The starting design is a helical minibinder of 68 residues, modelled against a mostly helical surface of its target, a DUF86 domain-containing protein. All structures and binding effects described here come from computation rather than measurement.

Target sequence: MKREYKLYIRDIHDSIVKIDEFVAGMNYDKFSKDTKTSDAVVRRLEIIGEASKNVPRDVKLKYKTIPWADMSKMRDKIAHDYFGINLMIVWKVIREELPGLQSGIAEILRQMKEKV

Starting design: MPMSREDEELLARIDRKWRAEPHGKRAYERDMAALARIMHKYPDNPRAQKAALEVVDVVQKSYGAPLF

A model of the two together, with the target as the first chain:
């Protein structure tokens, strides 16, 4: 078991927290017009996707409720659509997917502390 | 601001279209743009925002390209 994967889990968690901070108090219209904020969010989503690729398979199998495959593909999907990134899709992820992901990732971090 | 009947009917039409069968890239881009326009038109209407995003989910799952 690779003991250093906790850093990747923490990177995912910290990136979600930063996204929440970046978009605090915004609606979609404000988000879509704030290029600095939306660029920062997209960068954090890329970090989440890349970190999730580095999480070991046995950890992914233990925490099956986390959508690891979708997270891993997200980095590639963002890069592939560079000129056509749809901020409405990004906004959907922020509002409808990240809250549940944040709770699941936080639980993994909590369980890792209990084993140490 | 409440969503117009026309826009409510547009959401329902896109929803039914993509639930019934898959469609190609031009239809995907056109319908996603229409959904984005609704979200811009009603920026402080939570029901309109939620309704539009629910249809986005249907379209993305049918097209096979959800981000997440």
């Amino acid at each position: 078991m690779k003991r250093e994967y906790k850093l990747y889990i923490r990177d995912i968690h910290d990136s979600i927290v930063k996204i929440d901070e970046f978009v605090a108090g915004m609606n979609y219209d404000k988000f879509s017009k704030d290029t600095k904020t939306s660029d920062a969010v997209v960068r954090r989503l890329e970090i989440i996707g890349e970190a999730s690729k580095n999480v070991p398979r046995d950890v992914k199998l233990k925490y099956k409720t986390i959508p690891w495959a979708d997270m891993s593909k997200m980095r590639d999907k963002i890069a592939h659509d560079y000129f056509g990134i749809n901020l409405m899709i990004v906004w959907k992820v922020i509002r409808e997917e990240l809250p549940g992901l944040q709770s699941g990732i936080a639980e993994i971090l909590r369980q890792m502390k209990e084993k140490v | 601001m409440p969503m117009s009947r026309e826009d409510e009917e547009l959401l329902a039409r896109i929803d039914r279209k993509w639930r019934a069968e898959p469609h190609g890239k031009r239809a995907y881009e056109r319908d996603m743009a229409a959904l984005a326009r609704i979200m811009h038109k009603y920026p402080d209407n939570p029901r309109a925002q939620k309704a539009a995003l629910e249809v986005v989910d249907v379209v993305q799952k049918s097209y096979g390209a959800p981000l997440f």

The binder's second helix lies against target Tyr28, Asp29, Met88 and Ile89, and the loop after it reaches target Asn27. Its third helix crosses target Met88, Ile89 and Lys92. The binder's tail, ending in Leu67 and Phe68, rests on a largely hydrophobic patch that includes target Met71, Met74, Ile78 and Val93. Each variant is compared with the parent sequence, meaning the best design so far.

## Position 57: aspartate to isoleucine

Q: Is the target predicted to be bound less tightly after D57I?

A: Yes, less tightly. Asp57, on the binder's third helix, forms a salt bridge with target Lys92, though it also lies near the like charge of target Glu97. With isoleucine, the binder cannot be placed reliably. A branched, oily side chain may be a poor match for these charged surroundings. Asp57 stays.

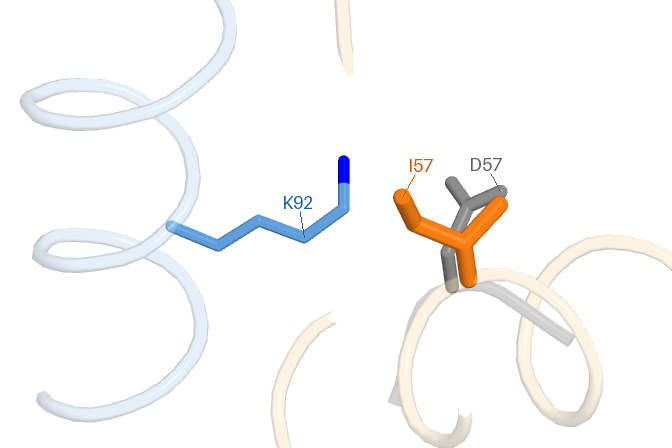
D57I beside target Lys92, with the old side chain in gray, the new one in orange and the target in blue. The close-ups each come from a single predicted structure, whose polar contacts are dashed; the text counts only contacts that most of the models share.

## Position 66: proline to threonine

Q: Would P66T tighten or loosen the modelled grip on the target?

A: Loosen it, and greatly. Pro66 in the binder's tail makes a backbone hydrogen bond to target Lys77, whereas the variant has no dependable binding position. Proline restricts the backbone, so it may hold the tail in a shape that presents the next residues to the target. The parent sequence stands.

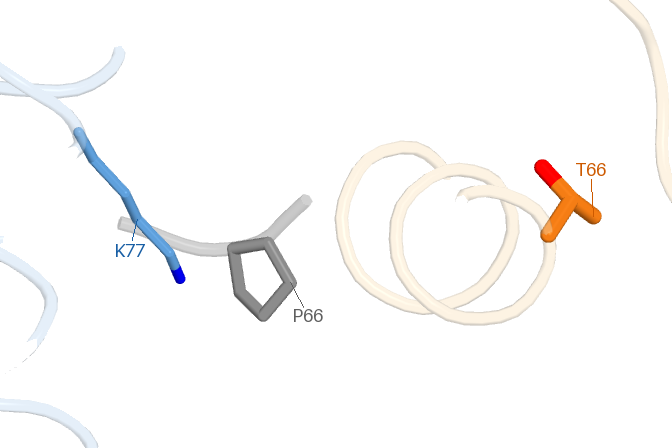
P66T near target Lys77, with the variant overlaid on the parent's pose.

## Position 67: leucine to phenylalanine

Q: Is the effect of L67F on predicted affinity positive, negative, or null?

A: Null, or nearly so. Binder Leu67 nestles among target Met74, Lys77, Ile78, Ile89, Val90 and Val93. Phenylalanine keeps these neighbours except Val90, while binder Pro66 loses its hydrogen bond to target Lys77. The patch seems to accept a larger hydrophobic group without rewarding it, and leucine is retained.

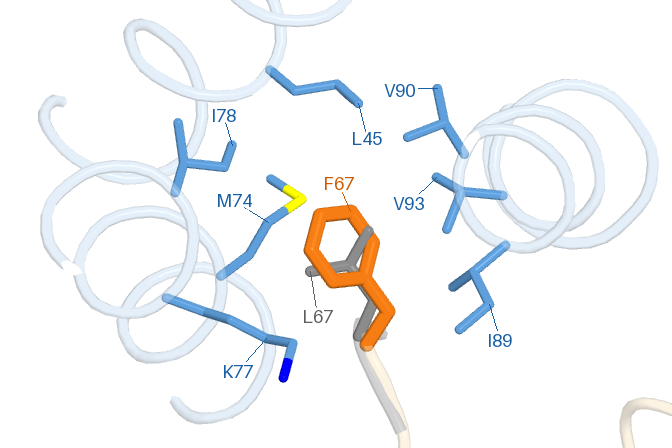
L67F among target Leu45, Met74, Lys77, Ile78, Ile89, Val90 and Val93.

## Position 68: phenylalanine to asparagine

Q: Rate F68N for predicted binding: helps, hurts, or neutral?

A: Hurts, badly. Phe68, the binder's last residue, lies against target Pro67, Asp70, Met71, Val93, Glu97 and Leu101. With asparagine, no convincing complex emerges. A small polar amide probably cannot replace the broad nonpolar face of the ring, and the substitution is dropped.

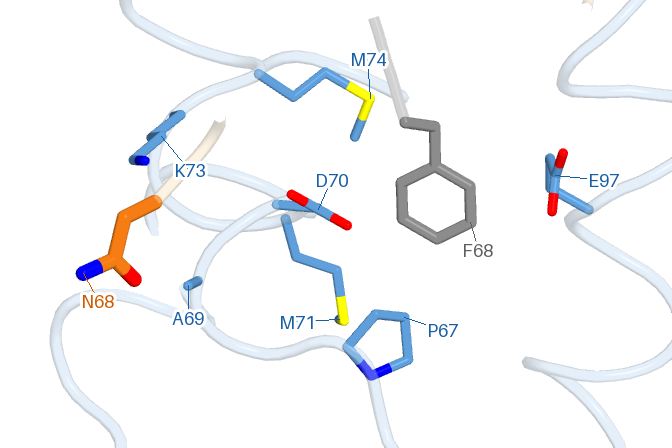
F68N overlaid on the parent's pose, near target Pro67, Asp70, Met71, Met74 and Glu97.

## Position 68: phenylalanine to tyrosine

Q: Should we expect the target to be bound less tightly after F68Y?

A: Yes, less tightly. Tyrosine preserves the ring that meets target Met71 and Val93 and adds only a hydroxyl, yet the binder's placement becomes uncertain. The site may lack either room or a hydrogen-bonding partner for that hydroxyl. The binder keeps Phe68.

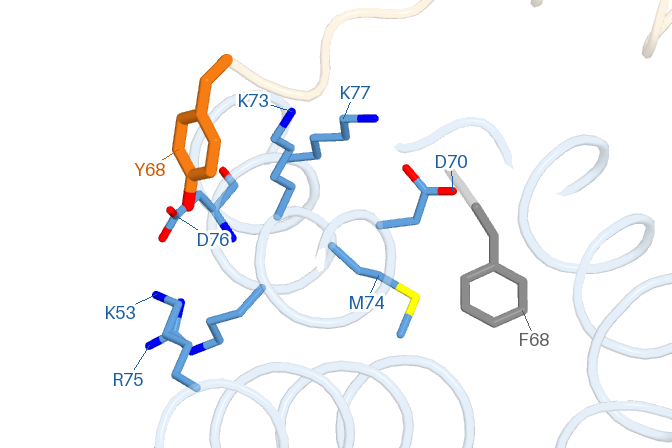
F68Y overlaid on the parent's pose, with target residues including Asp70, Lys73, Met74 and Lys77.

## Position 35: leucine to isoleucine

Q: Would L35I tighten or loosen the predicted grip on the target?

A: Tighten it, by a wide margin. On the binder's second helix, both leucine and isoleucine touch target Met88, so the contacts do not explain the gain. Moving the branch closer to the backbone might improve the fit against that methionine or within the binder itself. L35I joins the parent sequence.

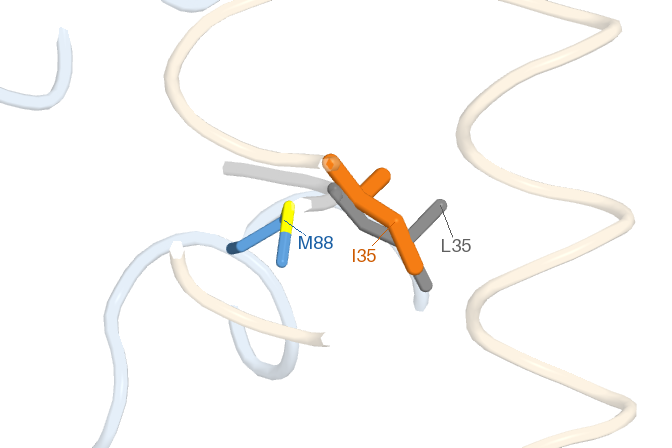
L35I beside target Met88.

## Position 40: histidine to arginine

Q: Is the effect of H40R on computed affinity positive, negative, or null?

A: Strongly negative. His40, on the binder's second helix, leans on target Tyr28 and hydrogen-bonds to target Asp29. Arginine touches both but makes neither that bond nor a salt bridge, while binder Pro43 picks up packing against target Asn27. The likely cost is a polar interaction lost without replacement. His40 remains.

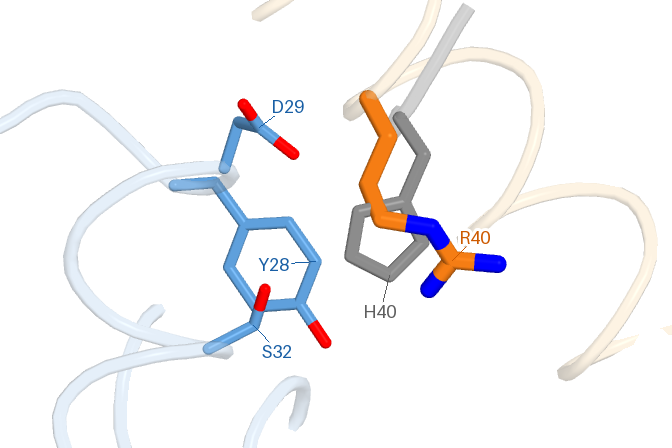
H40R with target Tyr28, Asp29 and Ser32.

## Position 67: leucine to valine

Q: How does L67V rate for modelled binding: helps, hurts, or neutral?

A: Hurts. In the current parent, binder Leu67 reaches target Met74, Ile78, Ile89, Val90 and Val93, but valine reaches only Ile89 and Val93. The shorter side chain appears to leave the patch underfilled, and a new contact between binder Met32 and target Ile85 evidently does not compensate. Leucine stays.

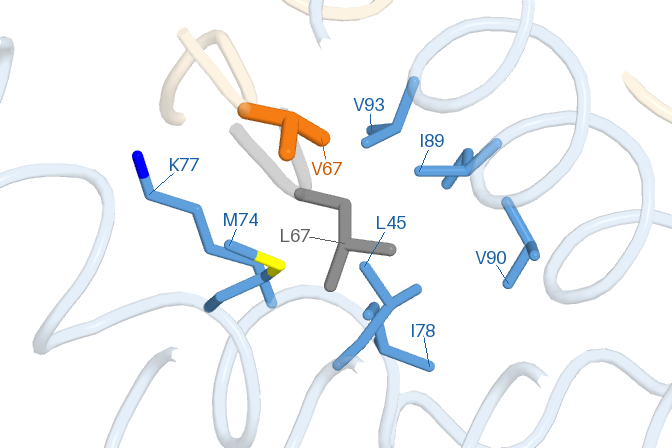
L67V among target residues including Met74, Ile78, Ile89, Val90 and Val93.

## Position 60: glutamine to lysine

Q: Will the target be bound less tightly after Q60K, according to the prediction?

A: Yes, far less tightly. Gln60, on the binder's third helix, rests against target Ile89. The lysine variant finds no trustworthy pose, perhaps because it brings a long, charged side chain to a hydrophobic spot, where shedding water is costly. The parent sequence is unchanged.

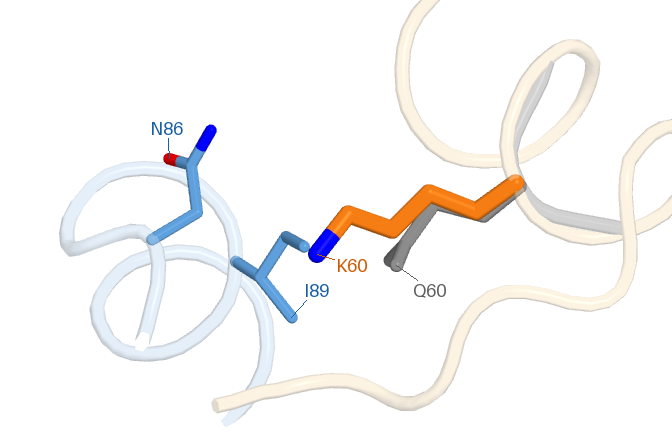
Q60K overlaid on the parent's pose, beside target Asn86 and Ile89.

## Position 36: alanine to glutamate

Q: Would A36E tighten or loosen the computed grip on the target?

A: Tighten it. Ala36, on the binder's second helix, touches only target Met88. Glutamate keeps that contact and extends to target Tyr28, lying against it and forming a hydrogen bond. A carboxylate is a good partner for a tyrosine hydroxyl, which plausibly accounts for the gain. The parent sequence now carries L35I+A36E.

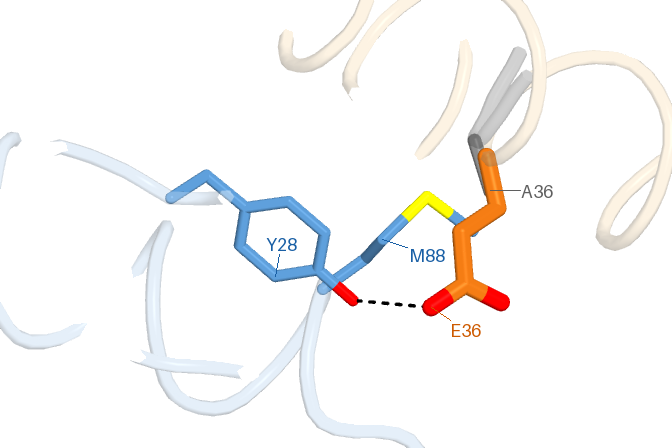
A36E with target Tyr28 and Met88.

## Position 67: leucine to methionine

Q: Is the expected effect of L67M on affinity positive, negative, or null?

A: Negative. Binder Leu67 sits among target Met74, Lys77, Ile78, Ile89 and Val93, whereas methionine makes no lasting contact with the target. The hydrogen bond from binder Pro66 to target Lys77 also disappears. Methionine is hydrophobic too, but its flexible, unbranched chain may anchor the tail less well. It is not carried forward.

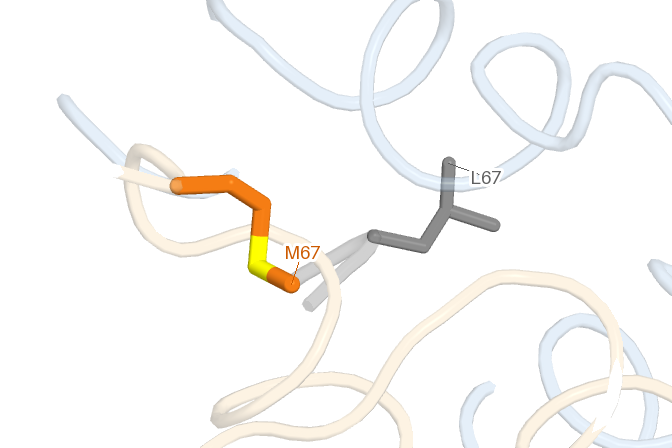
L67M, with the parent binder overlaid on the variant's pose.

## Position 53: leucine to glutamate

Q: Rate L53E for predicted affinity: helps, hurts, or neutral?

A: Hurts, severely. Leu53, on the binder's third helix, now lies against target Trp91 and Lys92. Glutamate might seem a natural partner for the lysine, but the variant cannot be docked with any certainty. The tryptophan ring and the lysine's hydrocarbon stem probably prefer a nonpolar neighbour. Leu53 is kept.

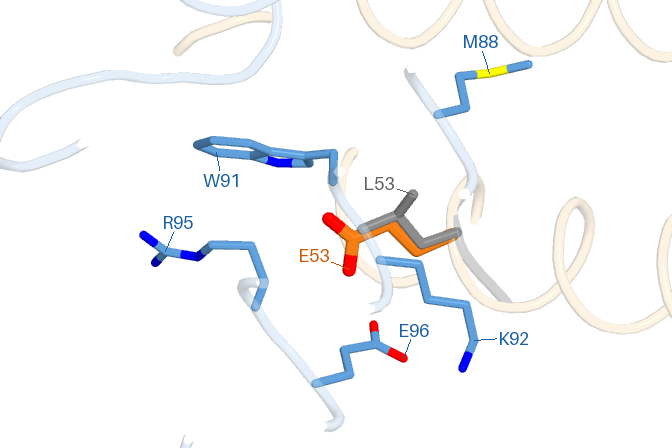
L53E overlaid on the parent's pose, with target Met88, Trp91, Lys92, Arg95 and Glu96.

## Position 56: valine to tryptophan

Q: Is the target predicted to be held less tightly after V56W?

A: Yes, much less tightly. Val56, on the binder's third helix, meets target Met88, which the second helix also presses against. With tryptophan, the arrangement of the complex is left in doubt. The large ring presumably overcrowds this closely packed spot, and valine stays.

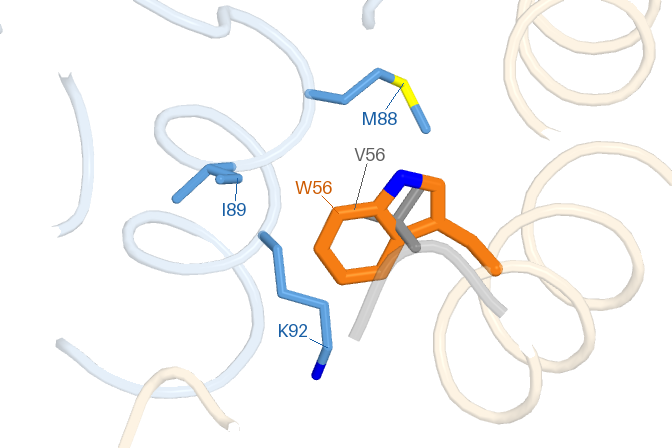
V56W beside target Met88, Ile89 and Lys92.

## Position 32: methionine to phenylalanine

Q: Would M32F tighten or loosen the modelled hold on the target?

A: Loosen it. Met32, on the binder's second helix, covers target Met88 and Ile89. Phenylalanine touches both and adds target Asn86, so the contacts alone do not account for the loss. A rigid ring may follow this surface less comfortably than a flexible chain. The binder keeps Met32.

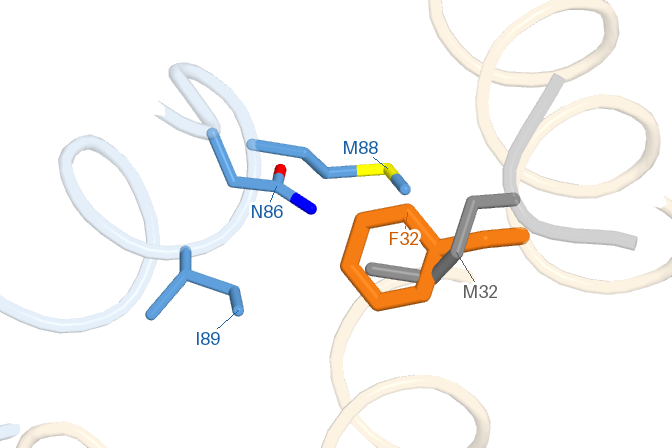
M32F with target Asn86, Met88 and Ile89.

## Position 60: glutamine to alanine

Q: Is the effect of Q60A on predicted affinity positive, negative, or null?

A: Positive. Alanine touches target Ile89 as glutamine does, and binder Val56 now reaches Ile89 too, although binder Phe68 loses contact with target Asp70. A small nonpolar side chain that favors helices may let the third helix settle more snugly. The parent sequence becomes L35I+A36E+Q60A.

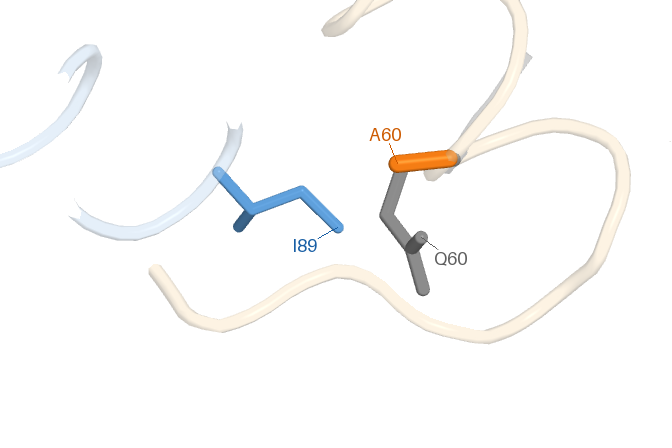
Q60A beside target Ile89.

## Position 40: arginine in the current parent

Q: Rate H40R for computed binding in this parent sequence: helps, hurts, or neutral?

A: Roughly neutral. Binder His40 touches target Tyr28 and hydrogen-bonds to target Asp29. Arginine leaves Tyr28 but this time forms a salt bridge with Asp29 and a hydrogen bond to target Ser32. It also meets the like charge of target Lys33, and binder Pro43 loses its backbone hydrogen bond to target Asn27. Gains and losses seem to cancel, so His40 stays. The same substitution is very costly before A36E+Q60A, a sign that its predicted effect depends on context.

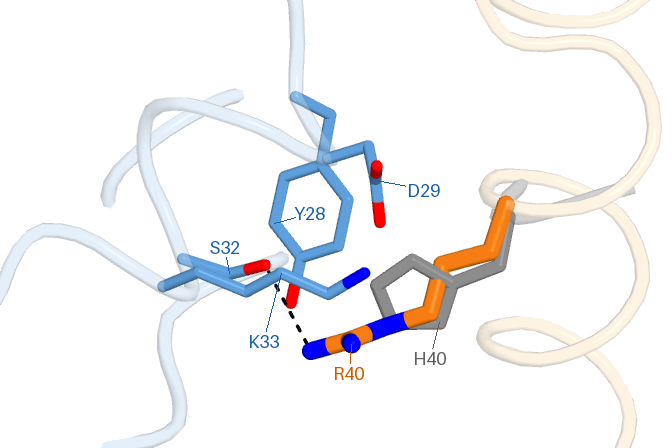
H40R with target Tyr28, Asp29, Ser32 and Lys33.

## Position 57: aspartate to glycine

Q: Should we expect the target to be bound less tightly after D57G?

A: No, about equally tightly. Glycine gives up the salt bridge between binder Asp57 and target Lys92 and only grazes the lysine. The bridge apparently adds little, which suggests that the earlier penalty for D57I owes more to isoleucine itself than to the missing charge. Asp57 is retained.

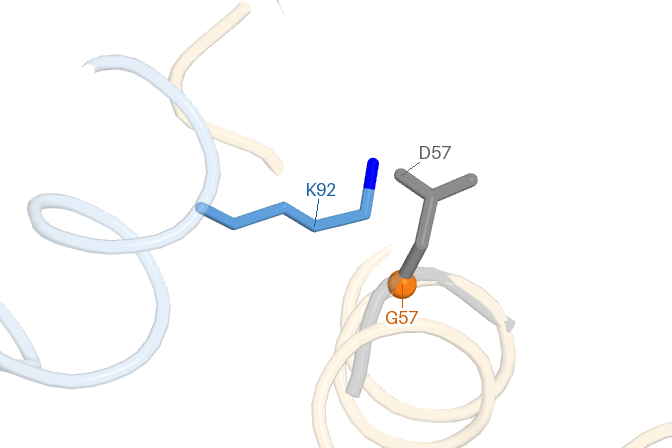
D57G beside target Lys92.

## Position 44: aspartate to threonine

Q: Would D44T tighten or loosen the predicted grip on the target?

A: Neither, likely. Asp44, in the loop between the binder's second and third helices, hydrogen-bonds to target Asn27, which threonine scarcely reaches. Water may readily replace this bond, leaving little net cost. The parent sequence stands.

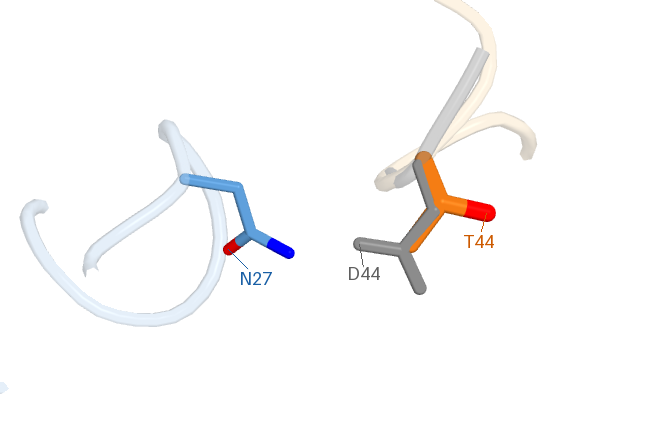
D44T beside target Asn27.

## The best design and what the target favors

The best design of the series carries L35I+A36E+Q60A. It is predicted to bind far better than the starting design, and its interface is modelled with confidence.

Final sequence: MPMSREDEELLARIDRKWRAEPHGKRAYERDMAAIERIMHKYPDNPRAQKAALEVVDVVAKSYGAPLF

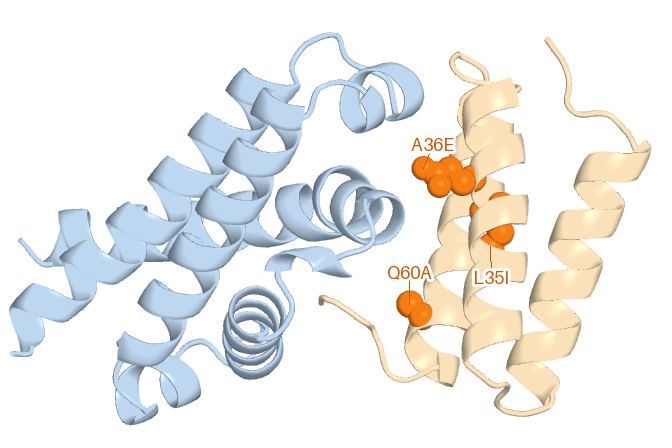
The whole final complex, with the target in pale blue, the binder in pale orange and the side chains of L35I+A36E+Q60A as orange spheres.

The predictions favor a closely fitted, nonpolar surface around target Met88 and Ile89. On the binder, that means flexible methionine at 32, isoleucine at 35, compact valine at 56 and small alanine at 60, alongside the untested Met39. Binder Leu53 extends this surface to target Trp91 and Lys92. The tail appears to be a second anchor, with proline preferred at 66, leucine or phenylalanine at 67, and phenylalanine at 68.

Among the binder's polar positions, the predictions favor glutamate at 36 to hydrogen-bond with target Tyr28, and a residue at 40 that keeps a polar bond to target Asp29, as histidine does more consistently than arginine. The bonds made by binder Asp44 and Asp57 each seem dispensable.

The changes to avoid in the binder, on these predictions, are glutamate at 53 or lysine at 60 against hydrophobic neighbours, bulky rings at 32 or 56, and isoleucine at 57. In the tail, they are threonine at 66, a shorter or more flexible side chain at 67, and added polarity at 68.